The surface that this nanobody covers on its target, a bacterial ubiquitinyl hydrolase 1, consists of helices and an adjoining loop, with nonpolar side chains set among acidic ones.

Target sequence: MRLWHSELIPFLPKSQLLAQWRELNSIFKKQDQHILINYIYEYPKEDLYCYTALVLEEMRNRHINIRTIDKMEHYFENVQPSSIYEPFKQHHDIQYLTICYFNLLEKYIRGQKDFTSDQFENLKHFYEEKKEQLN

Starting nanobody: QLQLVESGGGLVQAGGSMRLSCAASGSTVPGRDGWHRQAPGKQRELVAAILFDRTSYDDSVKGRFTISRDNTKNTVYLQMNSLKVEDTAVYYCARRRVGYSGKIYWGQGTQVTVSS

Numbering runs sequentially along each chain, without an antibody scheme. Of the binder's three recognition loops, CDR1 lies against target E57 and N61, CDR2 gathers around target Y49, and CDR3 reaches target L54 and Y85. All structures and binding effects described here are computed, and confirming them would take experiments. Each variant is made from the working design, the best so far, which is initially the starting nanobody.

The first variant changes R to E at position 32, where the CDR1 arginine hydrogen-bonds to the backbone of target S82. This binder is predicted to underperform the working design. It has no reliable modelled pose, but glutamate cannot donate that bond and may be repelled by the acidic surface.

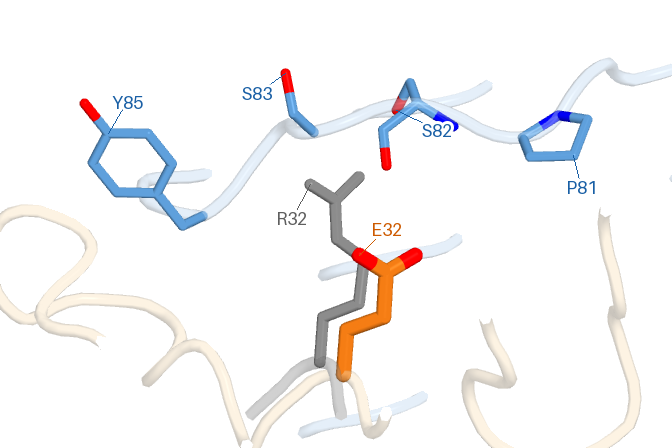
R to E at position 32 near target S82 and Y85, with the old side chain gray, the new one orange and target residues blue. The close-ups each come from a single predicted structure, whose polar contacts are dashed; the text follows the consensus of the predictions, so the two can differ.

In CDR3, V to L at position 98 accompanies S to Y at position 101. The valine rests on target C50, L54 and P87, and the serine hydrogen-bonds to target E86. The modelled complex holds less tightly than that of the working design. Its geometry is uncertain, and neither edit can be singled out.

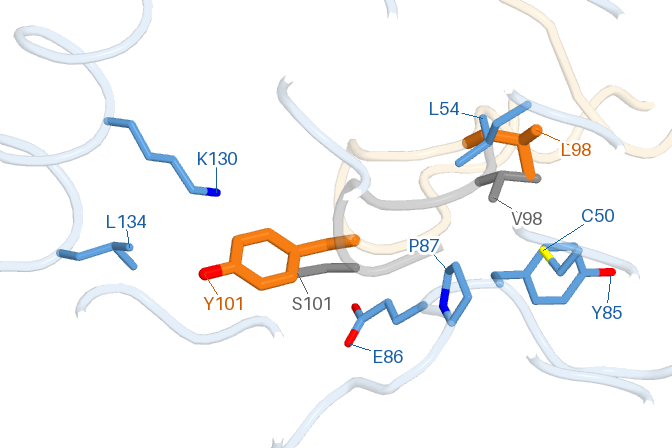
V to L at position 98 and S to Y at position 101, laid onto the earlier pose near target L54 and E86.

With R to Y at position 96, a CDR3 residue lying against target Y85, predicted affinity rises, and the variant becomes the working design. Tyrosine keeps that partner, although binder P30 loses contact with target L54. An aromatic ring may simply fit against Y85 better than a flexible, charged chain.

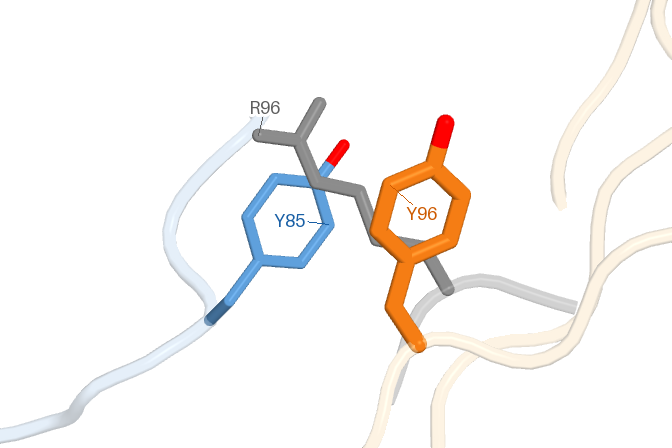
R to Y at position 96 beside target Y85.

The edit D to F at position 53 replaces a CDR2 aspartate that hydrogen-bonds to target Y49 and sits near the similarly charged target E73. This binder is expected to bind less well than the working design. No dependable pose emerges; in these surroundings, losing the bond may cost more than relieving the repulsion gains.

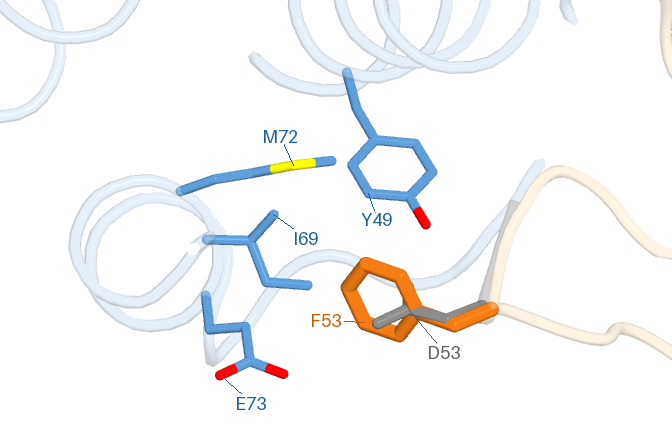
D to F at position 53 near target Y49, M72 and E73.

Another variant combines R to K at position 54 with V to L at position 98. The arginine touches target Y49, F76 and P81 and hydrogen-bonds to the backbones of F76 and V79; the valine touches target C50, L54, Y85 and P87. The complex is predicted to be tighter, and both edits are kept. Lysine preserves the arginine's contacts and adds packing against target V79, while leucine trades target Y85 and P87 for A53. Either could improve the fit.

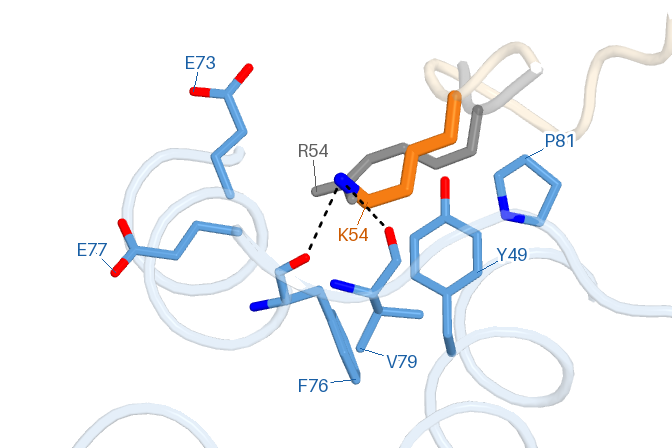
R to K at position 54 among target Y49, F76, V79 and P81.

The binder is next modified by K to D at position 54 and G to R at position 99. The lysine bonds to the backbones of target F76 and V79, and the glycine pairs backbone to backbone with target Y85. Computed affinity falls sharply, with no trustworthy pose. Aspartate cannot donate the lysine's hydrogen bonds, and arginine may crowd CDR3.

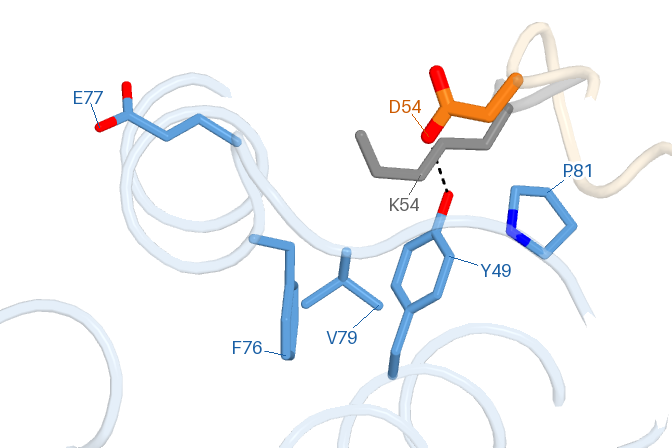
K to D at position 54 near target F76, E77 and V79.

The edits Y to M at position 96 and R to F at position 97 replace one residue resting on target Y85 and another that only grazes it. This binder is predicted to fall far short of the working design. Its placement is unresolved, so the lost aromatic contact is only one possible cause.

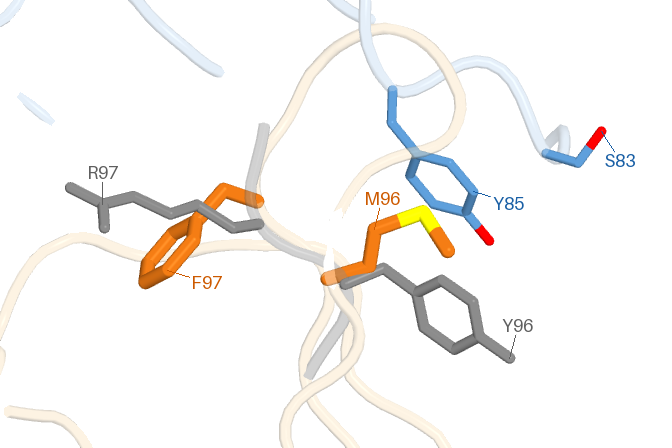
Y to M at position 96 and R to F at position 97, laid onto the earlier pose near target S83 and Y85.

Pairing D to I at position 53 with G to H at position 99 alters residues that hydrogen-bond to target Y49 and Y85, respectively. The modelled complex binds less tightly. Histidine retains the backbone bond, while isoleucine exchanges the Y49 bond for packing against target I69, M72 and E73. Binder T28 loses its contact with target N61, and binder N71 its bond to target R60, which may offset the new packing.

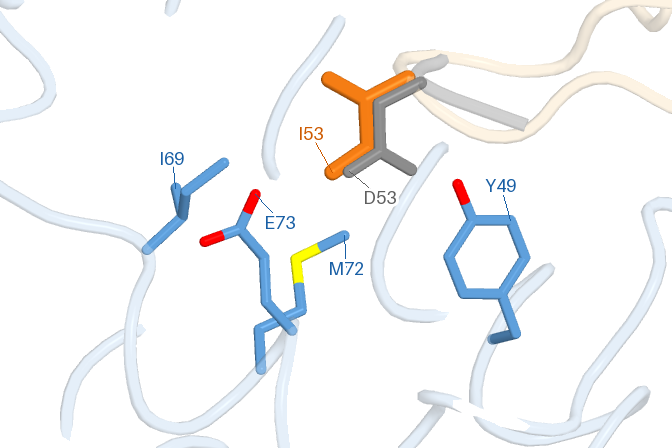
D to I at position 53 among target Y49, I69, M72 and E73.

Next come R to T at position 32 and L to T at position 51. The arginine bonds to target S82 and Y85, while the CDR2 leucine lies against target Y49 and A53 and bonds to Y49 through its backbone. Predicted affinity drops steeply. No pose is well defined, but threonine is plausibly too short for either role.

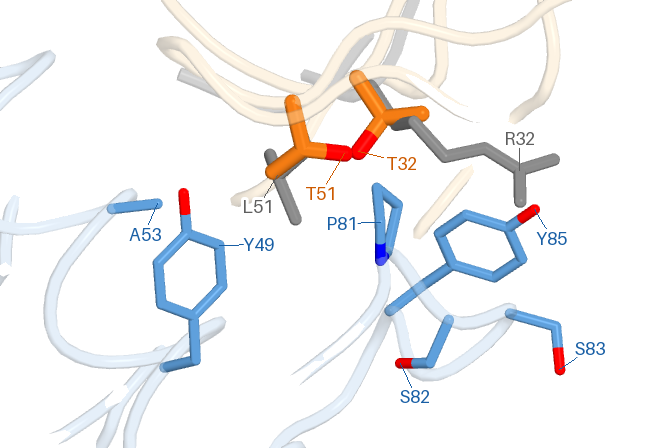
R to T at position 32 and L to T at position 51, laid onto the earlier pose near target Y49, A53 and S82.

The edit T to V at position 28 removes a hydroxyl from a CDR1 residue touching target N61. This binder is predicted to underperform the working design. Valine keeps the contact, and the distant binder K54 loses its bond to target V79. The local contacts offer no clear explanation.

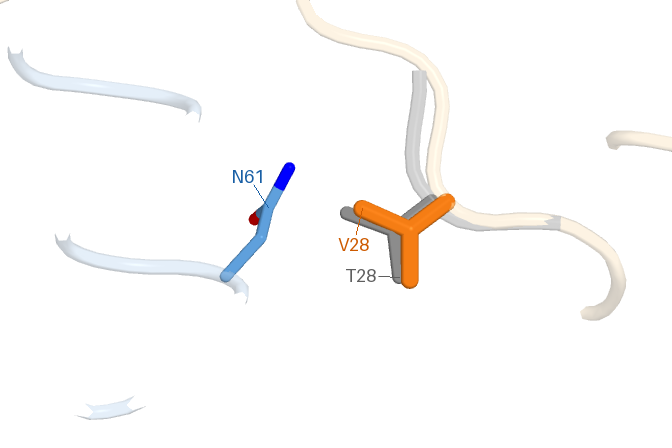
T to V at position 28 beside target N61.

A further variant joins L to Q at position 51 with L to Y at position 98. The first leucine touches target Y49 and A53, the second target C50, A53 and L54. The complex is expected to be much weaker and cannot be modelled reliably. Polarity or extra bulk probably disturbs this largely nonpolar patch.

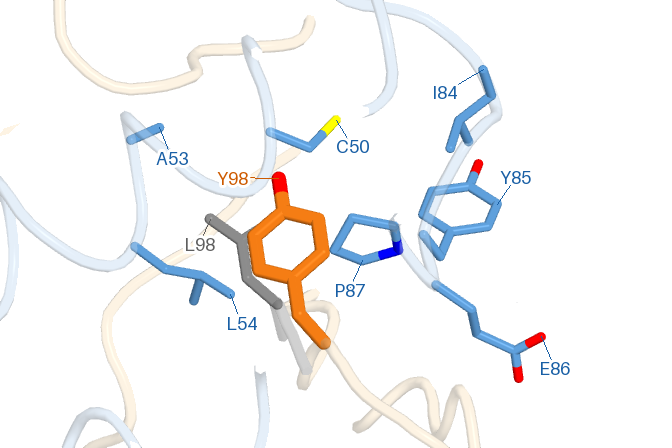
L to Y at position 98 near target C50, A53 and L54.

With D to K at position 33, which reverses the charge of a CDR1 residue lacking any consistent target contact, computed affinity falls greatly. The pose is uncertain and contacts do not explain the loss, though the aspartate might support the binder's own loop.

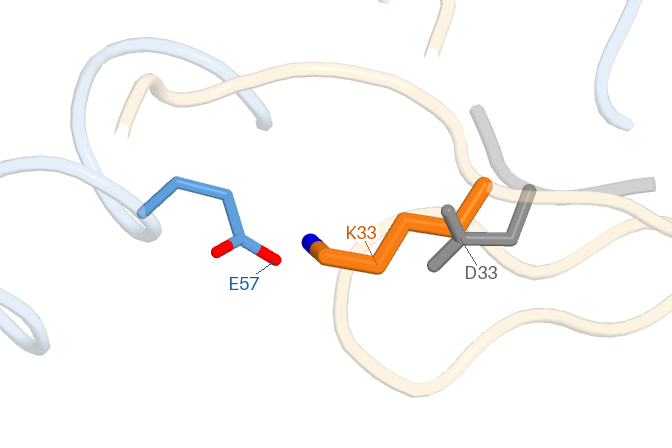
D to K at position 33, shown with target E57.

In CDR2, F to L at position 52 accompanies D to F at position 53. The old phenylalanine touches target L56 and M72, and the aspartate bonds to target Y49. This binder is predicted to outperform the working design and replaces it. Leucine adds target Y49 and A53, while the new phenylalanine meets target Y49, M72, E73 and F76 and bonds to Y49 through its backbone. Binder K54 gains bonds to target Y49 and E77. Since phenylalanine at 53 was unfavorable alone, its effect may depend on a smaller neighbor or on the edits adopted since.

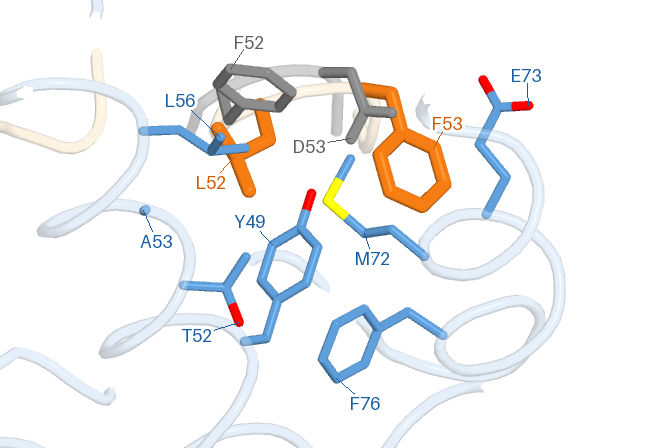
F to L at position 52 and D to F at position 53 among target Y49, L56, M72 and E73.

Combining L to A at position 98 with S to D at position 101 replaces a leucine seated on target C50, A53, L54 and Y85 and a serine brushing target E86. The modelled complex binds far less tightly. Alanine hardly reaches the target, aspartate finds no lasting partner, and the binder shifts. Lost packing and repulsion from target E86 could both contribute.

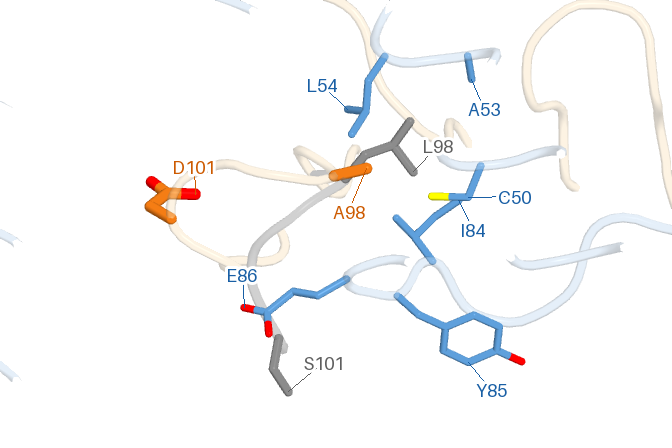
L to A at position 98 and S to D at position 101 near target L54, Y85 and E86.

The binder is then modified by T to F at position 28 and S to G at position 101. The threonine touches and hydrogen-bonds to target N61, while the serine skims target E86. Predicted affinity rises, and both edits are kept. Phenylalanine spans target E57 and N61, and the glycine backbone bonds to E86. Broader coverage, a more adaptable loop, or both may be responsible.

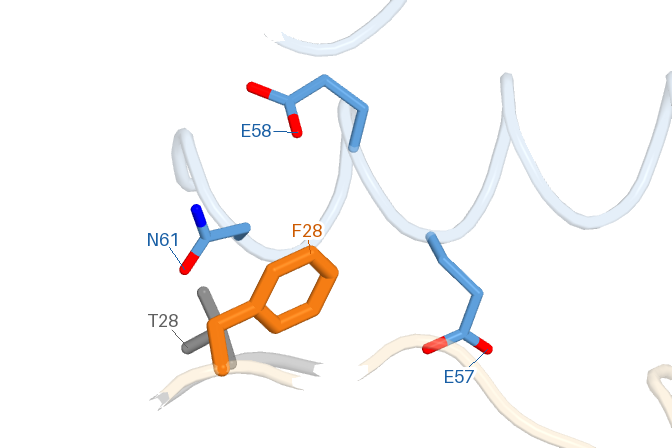
T to F at position 28 beside target E57, E58 and N61.

The edits L to P at position 98 and Y to S at position 100 replace the leucine on target C50, A53, L54 and Y85 and a tyrosine on target E7. This binder is expected to perform far below the working design. Proline contacts only target P10 and L54, and serine just brushes target E7 and F126, suggesting that CDR3 gives up too much packing.

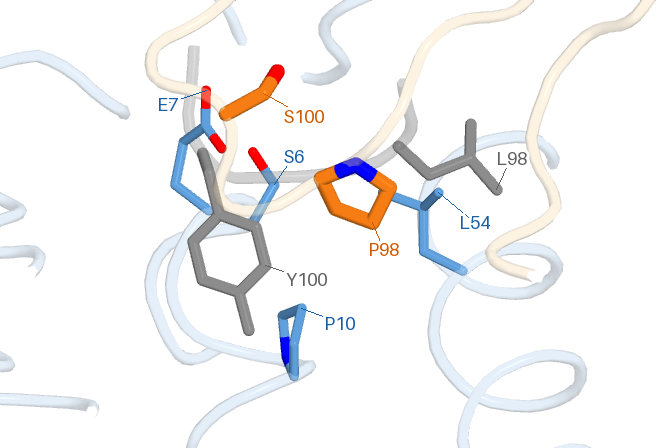
L to P at position 98 and Y to S at position 100 near target E7, P10 and L54, with the old binder laid onto the new pose.

The best design overall carries F28, L52, F53, K54, Y96, L98 and G101. It is predicted to bind far better than the starting nanobody, and its interface is modelled with confidence.

Final sequence: QLQLVESGGGLVQAGGSMRLSCAASGSFVPGRDGWHRQAPGKQRELVAAILLFKTSYDDSVKGRFTISRDNTKNTVYLQMNSLKVEDTAVYYCARYRLGYGGKIYWGQGTQVTVSS

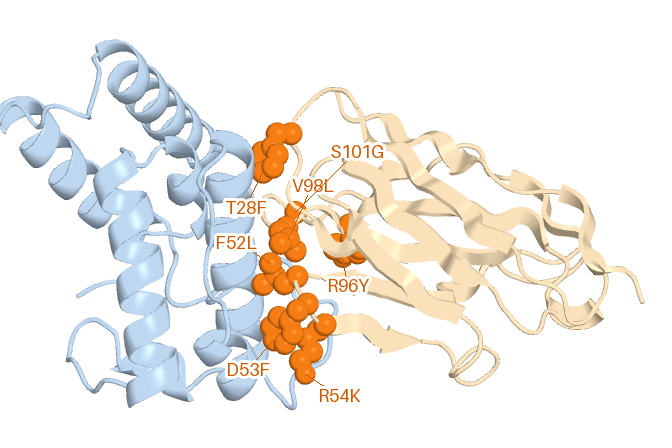
The whole final complex, with the target pale blue, the binder pale orange and side chains that differ from the start as orange spheres.

The predictions favor a nonpolar center on the binder: leucines at 51, 52 and 98 around target A53, with phenylalanine at 53, favored so far only alongside leucine at 52, against target Y49 and M72. Aromatic side chains suit position 96, beside target Y85, and apparently position 28, over target E57 and N61. Long, positive hydrogen-bond donors at 32 and 54 reach the target's backbone, while glycines at 99 and 101 bond through their own backbones to target Y85 and E86. Binder Y100 covers target E7, and framework R69 and N71, never edited, engage target E57 and R60.

The predictions disfavor an acidic residue at 32, lysine at 33 and valine at 28. Paired edits, whose individual effects remain uncertain, also argue against aspartate at 54, polar side chains at 51, shrinking 100, and alanine, proline or tyrosine in place of leucine at 98.